A proline in a surface loop marked the binding site on short form salivary protein D7R1 of Anopheles gambiae. With a neighbouring leucine, and a valine and a leucine from the adjoining helix, it formed a small nonpolar patch bordered by lysines. A 63-residue helical minibinder was varied against this site.

Target sequence: NTVKKCEKKMPASLKSQLCEIRKYKLLDTPDMDKHMDCVMKALDFVRPDGTGDYHKLIKPLNAIEKDRKHDFNLEKCGGQTQHLPVGKRANAYYKCLVESTSGDAFKKVFDTVELVKAKKLPALSQYSSVVDKLMKKIDDKICN

Starting binder: QSTEEFEEEFIERFLGDPEFAMQSIRRMMKDEALLDMIIDLADEDEEFQEAYLRMLAIYEAQQ

All structures and binding outcomes were predicted by computer modelling of the interface, and none was measured. Every target residue discussed is numbered 119 or higher, and lower numbers belong to the binder. At the start, binder helix 4 lay along the target loop from K119 to S125, which included the proline, P122. Helix 3 mainly faced the target helix bearing K133, L134, K137 and K141. Each variant was built on and compared with the incumbent, the best design up to that point.

The first variant was Y52F/E60Q, in helix 4. Binder Y52 had rested against target K120 and hydrogen-bonded to its backbone, while E60 had touched P122 and hydrogen-bonded to S125. If these changes were made, binding would be expected to be severely compromised. F52 only grazed K120, and Q60 made glancing contact with L121, P122, S125 and S128. Helix 3 gained a contact with K141 but lost packing on K133 and L134. The hold on the loop appeared to have loosened, although neither change could be singled out.

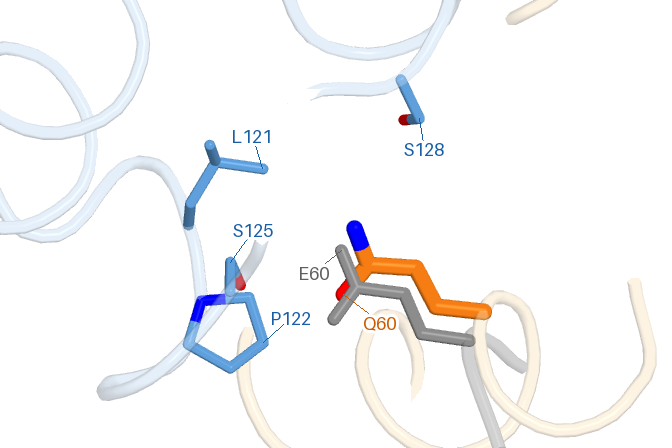
E60Q is shown near target L121, P122, S125 and S128, with the old side chain in gray, the new one in orange and target residues in blue. Only one of the repeated predictions is pictured each time, with dashes for its possible hydrogen bonds; the text counts only contacts that most of the models share.

D40E/Y52D replaced the same tyrosine and lengthened D40 in helix 3, which had formed a salt bridge with target K141. After these changes, the binder was predicted to bind much as before, and the starting design was kept. E40 scarcely reached K141, and D52 had no stable contact with the target. The hydrogen bond from Y52 therefore seemed dispensable, at least in this pairing, and its loss was not enough to explain the previous result.

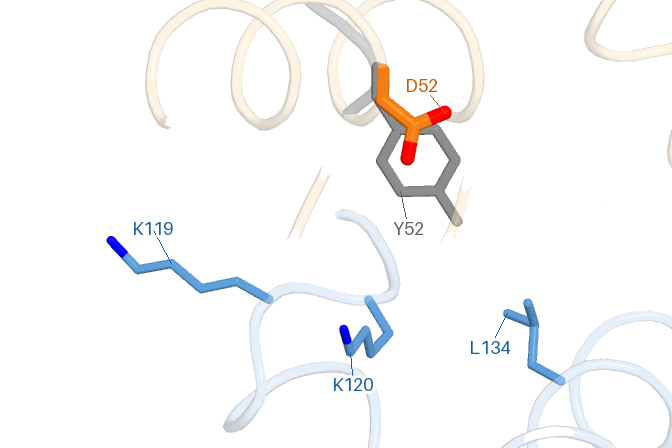
Y52D is shown with target K119, K120 and L134.

Q49W/Y52L altered helix 4 where Q49 had lain against target K119 and Y52 against K120. Under this pair, predicted affinity moved sharply downward. The binder could no longer be placed on the target with confidence, so no new contacts could be assigned and the cause remained open.

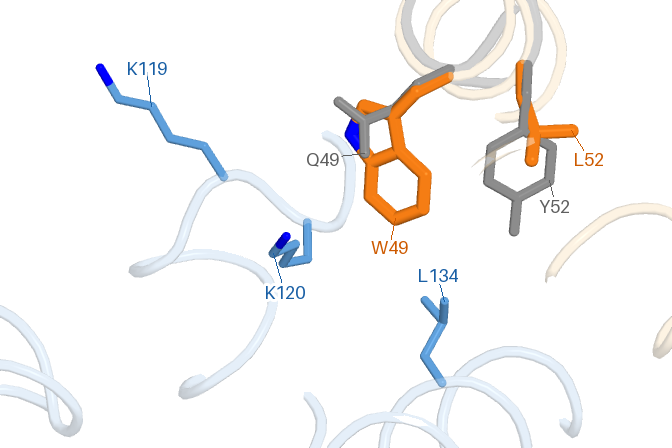
Q49W/Y52L is shown with target K119, K120 and L134, the old binder overlaid on the new pose.

D40Q removed the charge from the helix 3 residue that had paired with target K141. Were this change made, binding would be expected to improve slightly. Q40 made no lasting contact with the target, and binder L35 lost its packing against K133. The contacts did not explain the gain, but suggested that the salt bridge to K141 contributed little. D40Q became the incumbent.

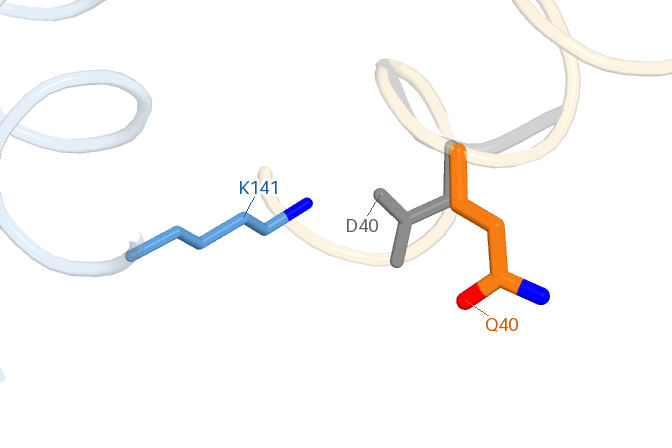
D40Q is shown with target K141.

Q40D/L56Y restored the aspartate in place of the unengaged Q40 and enlarged L56 in helix 4, which had sat on target L121 and P122. After these changes, the binder was predicted to bind more tightly. Y56 kept those contacts and extended to V130, while D40 formed salt bridges with K137 and K141. Binder L35 shifted from K137 to K133 and L134, and E32 lost its salt bridge to K137. Because this design differed from the start only by L56Y, the advance over the start belonged to the tyrosine, whose flat ring plausibly fitted the nonpolar patch well. This variant became the incumbent.

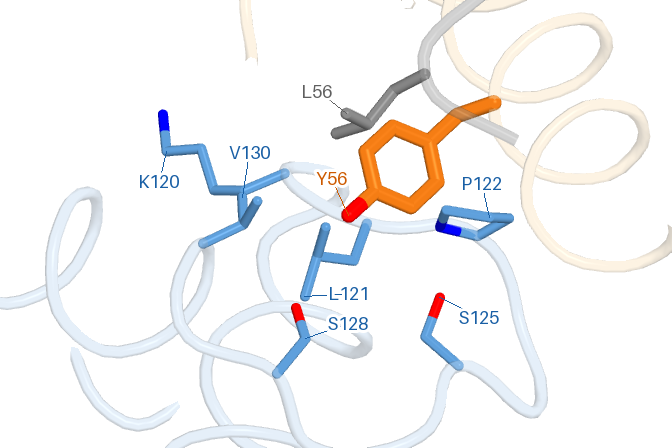
L56Y is shown with target K120, L121, P122, S125, S128 and V130.

E12D/E60Q combined a change in helix 1, where E12 had no regular target partner, with one at E60, which now lay against target S125 and hydrogen-bonded to it and to the Q126 backbone. Under these changes, computed affinity did not move appreciably, and the incumbent stayed. D12 remained off the interface, and Q60 retained the contacts with S125 but not Q126. Binder M29 slipped off V130. An amide can hydrogen-bond to serine much as a carboxylate does, which may explain the tolerance.

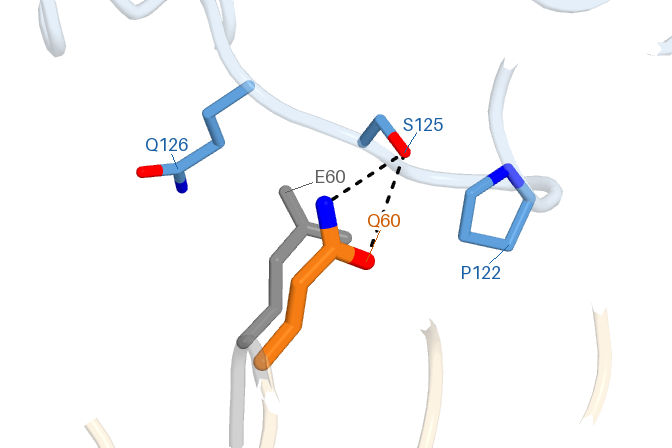
E60Q is shown with target P122, S125 and Q126.

D36W/Y56E changed both interface helices. D36 in helix 3 had packed against target K137 and formed a salt bridge with it, and Y56 had covered L121, P122 and V130. If this pair were introduced, binding would be expected to weaken greatly. The model found no reliable placement for the binder. Removing an acid beside a lysine and putting a charge over nonpolar residues were both plausible causes, but their effects could not be separated.

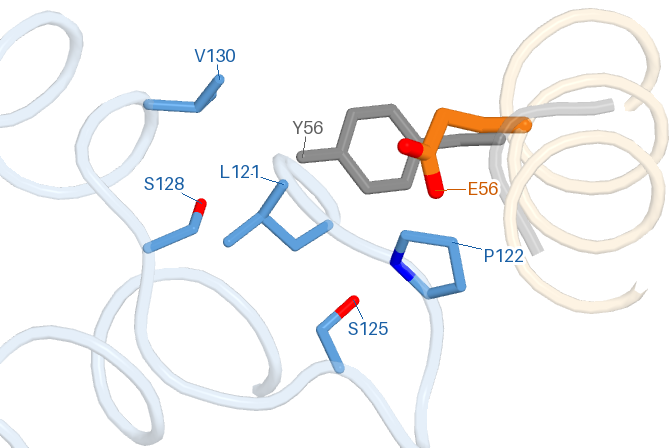
Y56E is shown with target L121, P122, S125, S128 and V130.

Y56W, made alone, exchanged the tyrosine on target L121, P122 and V130 for a larger aromatic residue. After this change, the binder was predicted to bind far more loosely. W56 kept those partners and added L134. Elsewhere, binder M29 lost V130, L35 moved from K133 to K137, and I39 lost K137 as E32 gained it. The bulkier indole may have disturbed the seating of the neighbouring helices, so that wider contact at one position came with a poorer overall fit.

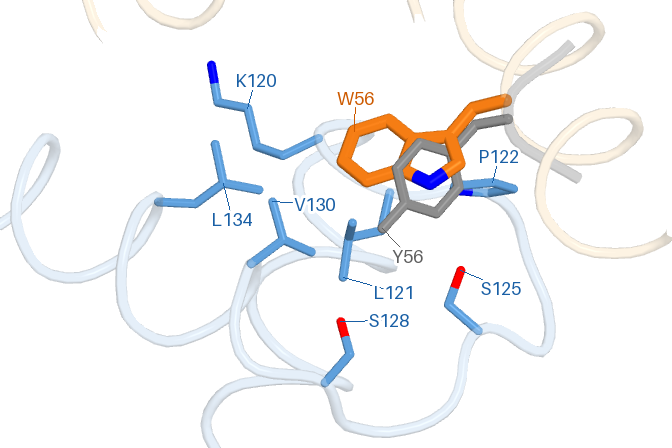
Y56W is shown among target residues including L121, P122, V130 and L134.

G16A added a methyl group in helix 1, at a glycine with no persistent target contact. Under this change, modelled affinity stayed about level. A16 was also clear of the target, although binder I39 gained packing on K120. Alanine generally favors a helix more than glycine does, but no benefit appeared at the interface, and the change was not kept.

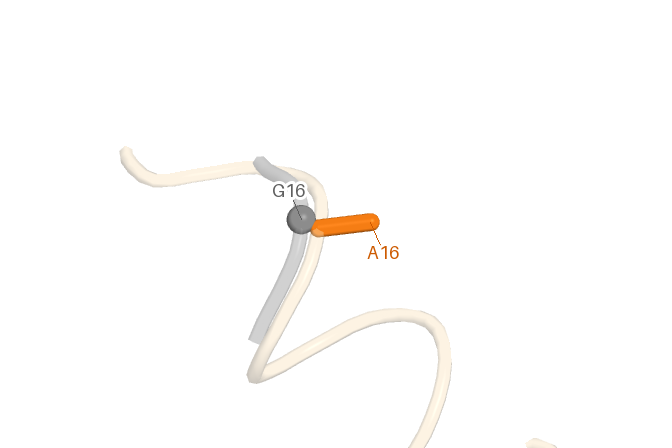
G16A is shown with no target residue near enough to draw.

E19D/D45N altered an acid in helix 2 and another in a binder loop, neither of which had steadily engaged the target. If these changes were made, predicted binding would be essentially untouched. D19 and N45 likewise found no partners, which was consistent with mild substitutions outside the interface. The incumbent was retained.

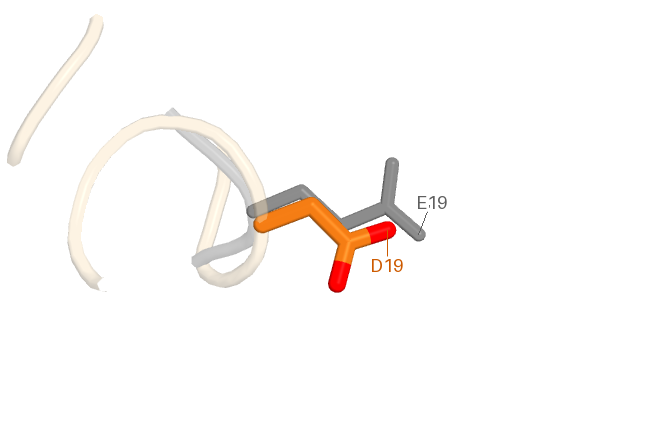
E19D is shown with no target residue within drawing distance.

E7K/E60Q reversed a charge at a noncontacting position in helix 1 and again replaced E60, the partner of target S125 and Q126. After these changes, the binder was expected to bind about as well as the incumbent, which was kept. K7 stayed off the target, while Q60 hydrogen-bonded to S125 and leaned on P122. Binder M29 lost its contacts with V130 and K133, and L35 also left K133, suggesting that these contacts carried little weight.

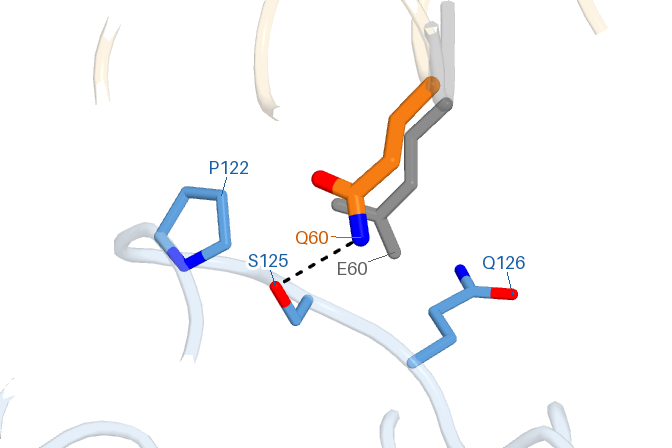
E60Q is shown beside target P122, S125 and Q126.

G16A/E60Q paired the change at the noncontacting helix 1 glycine with the same replacement of the glutamate on target S125 and Q126. Under this combination, expected affinity hardly moved, and neither change was carried forward. A16 had no target partner, Q60 held on to S125, and binder M29 again released V130 and K133. With Y56 present, a negative charge at position 60 appeared unnecessary.

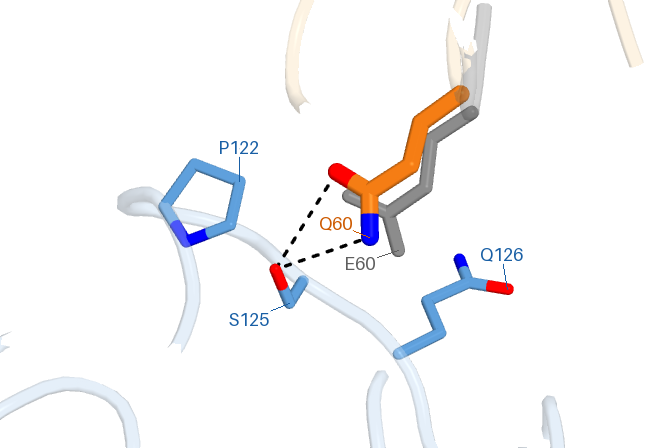
E60Q is shown with the neighbouring target residues P122, S125 and Q126.

M29E/Y56L replaced M29 in helix 2, which had touched target V130 and made a backbone hydrogen bond to K133, together with the tyrosine on L121, P122 and V130. Were both changes made, binding would be expected to suffer badly. E29 kept only the backbone hydrogen bond, L56 reached only P122, and binder E60 lost its bond to Q126. Neither changed position now covered V130. Reduced nonpolar packing combined with a new charge nearby could account for the loss, though the variant isolated neither change.

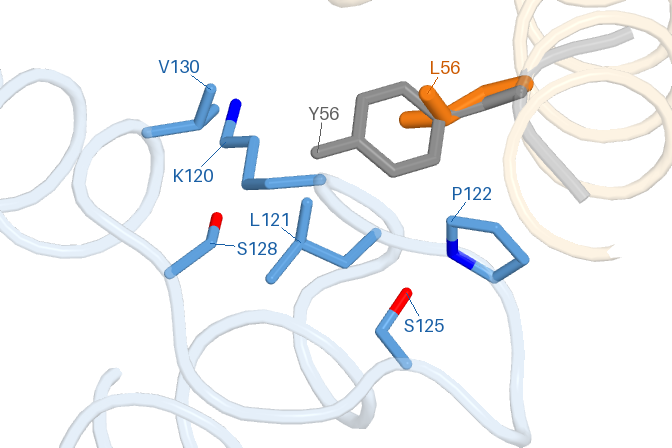
Y56L is shown with target K120, L121, P122, S125, S128 and V130.

E32D/E60L shortened E32 in helix 3, which had only brushed target K133, and put a nonpolar residue where E60 had hydrogen-bonded to S125 and Q126. After these changes, the binder was predicted to bind slightly more tightly. D32 packed against K133 and formed a salt bridge with it, whereas L60 merely skimmed P122 and S125, and binder M29 lost V130. The shorter acid may have been better placed for the lysine, but the gain could not be assigned to either change alone. This variant became the incumbent.

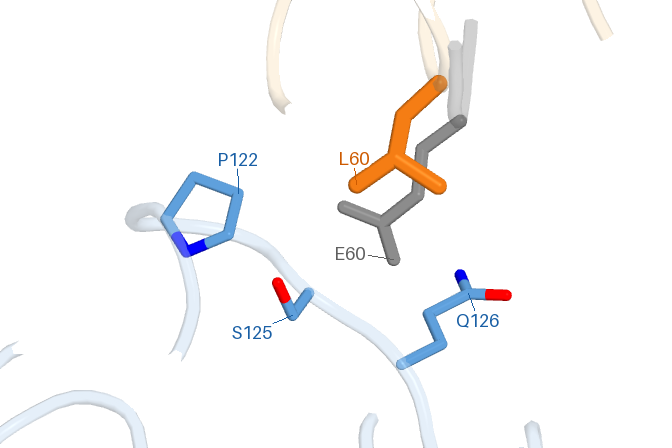
E60L is shown with target P122, S125 and Q126.

L60Q returned a polar side chain to the helix 4 position where leucine had lightly touched target P122 and S125. Under this change, predicted affinity remained much the same, and L60 was kept. Q60 restored a hydrogen bond to S125. That bond seemed to add little, perhaps because water can satisfy such groups equally well at the edge of an interface.

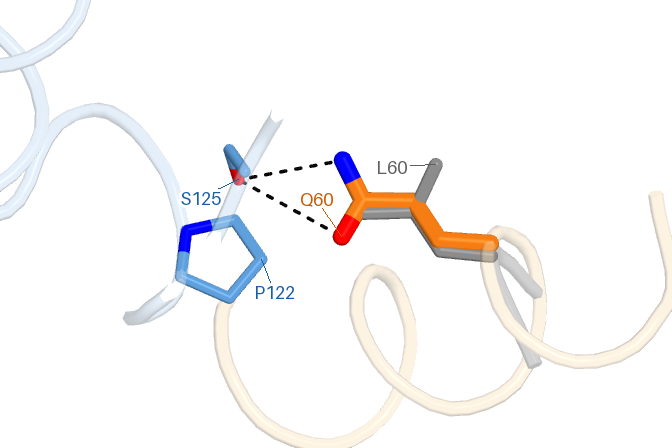
L60Q is shown with target P122 and S125.

D40T/Y56L replaced the helix 3 aspartate that had bridged target K137 and K141, and the helix 4 tyrosine, which in this incumbent rested only on L121 and P122. If these changes were made, predicted binding would be little affected, so the incumbent stood. T40 hydrogen-bonded to K141, and L56 kept both L121 and P122. Binder M29 regained V130, while L35 and the D32 salt bridge shifted to K137. In contrast to M29E/Y56L, this variant left the nonpolar patch largely covered, which may be why leucine sufficed here.

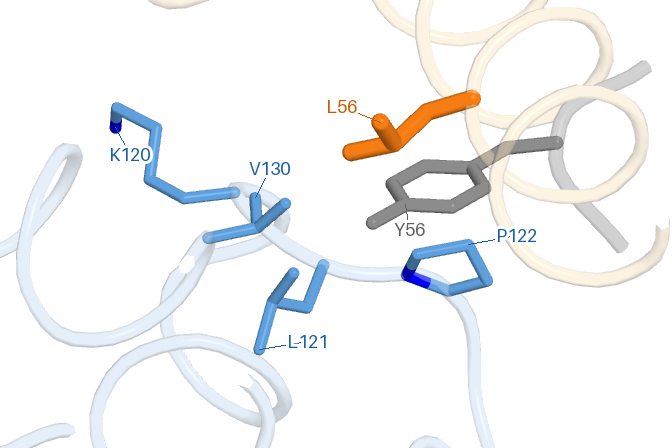
Y56L is shown with target K120, L121, P122 and V130.

The best design overall carried E32D/L56Y/E60L relative to the start. It was predicted to bind far better than the starting binder, and its interface was modelled with confidence.

Final binder: QSTEEFEEEFIERFLGDPEFAMQSIRRMMKDDALLDMIIDLADEDEEFQEAYLRMYAIYLAQQ

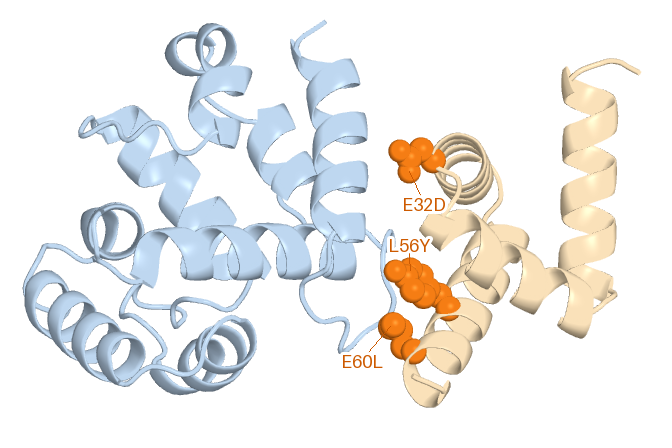
The whole final complex is shown with the target in pale blue, the binder in pale orange and the side chains that differ from the start as orange spheres.

Taken together, the predictions favored a binder that covered the target's nonpolar patch and placed acids beside the surrounding lysines. On binder helix 4, L53, Y56 and A57 covered target P122, with L53 and Y56 also on L121. Tyrosine at position 56 gave the clearest gain, although leucine was adequate in one later background. Q49 and Y52 lay on target K119 and K120. On helix 3, the aliphatic L35 and I39 met L134, while D32, D36, D40 and D43 formed salt bridges with K133, K137, K141 and K120, respectively. Several of these positions were never varied, so their roles rested on modelled contacts alone. Position 40 also accepted neutral polar residues, position 60 accepted glutamate, glutamine or leucine once Y56 was present, and changes away from the interface brought no evident benefit.

The predictions argued most directly against tryptophan at position 56. They also disfavored D36W/Y56E and M29E/Y56L, each of which put an acid at a position that had packed on the nonpolar patch. Y52 was safest left in place, since its replacement accompanied large predicted losses in Y52F/E60Q and Q49W/Y52L, although D40E/Y52D was tolerated.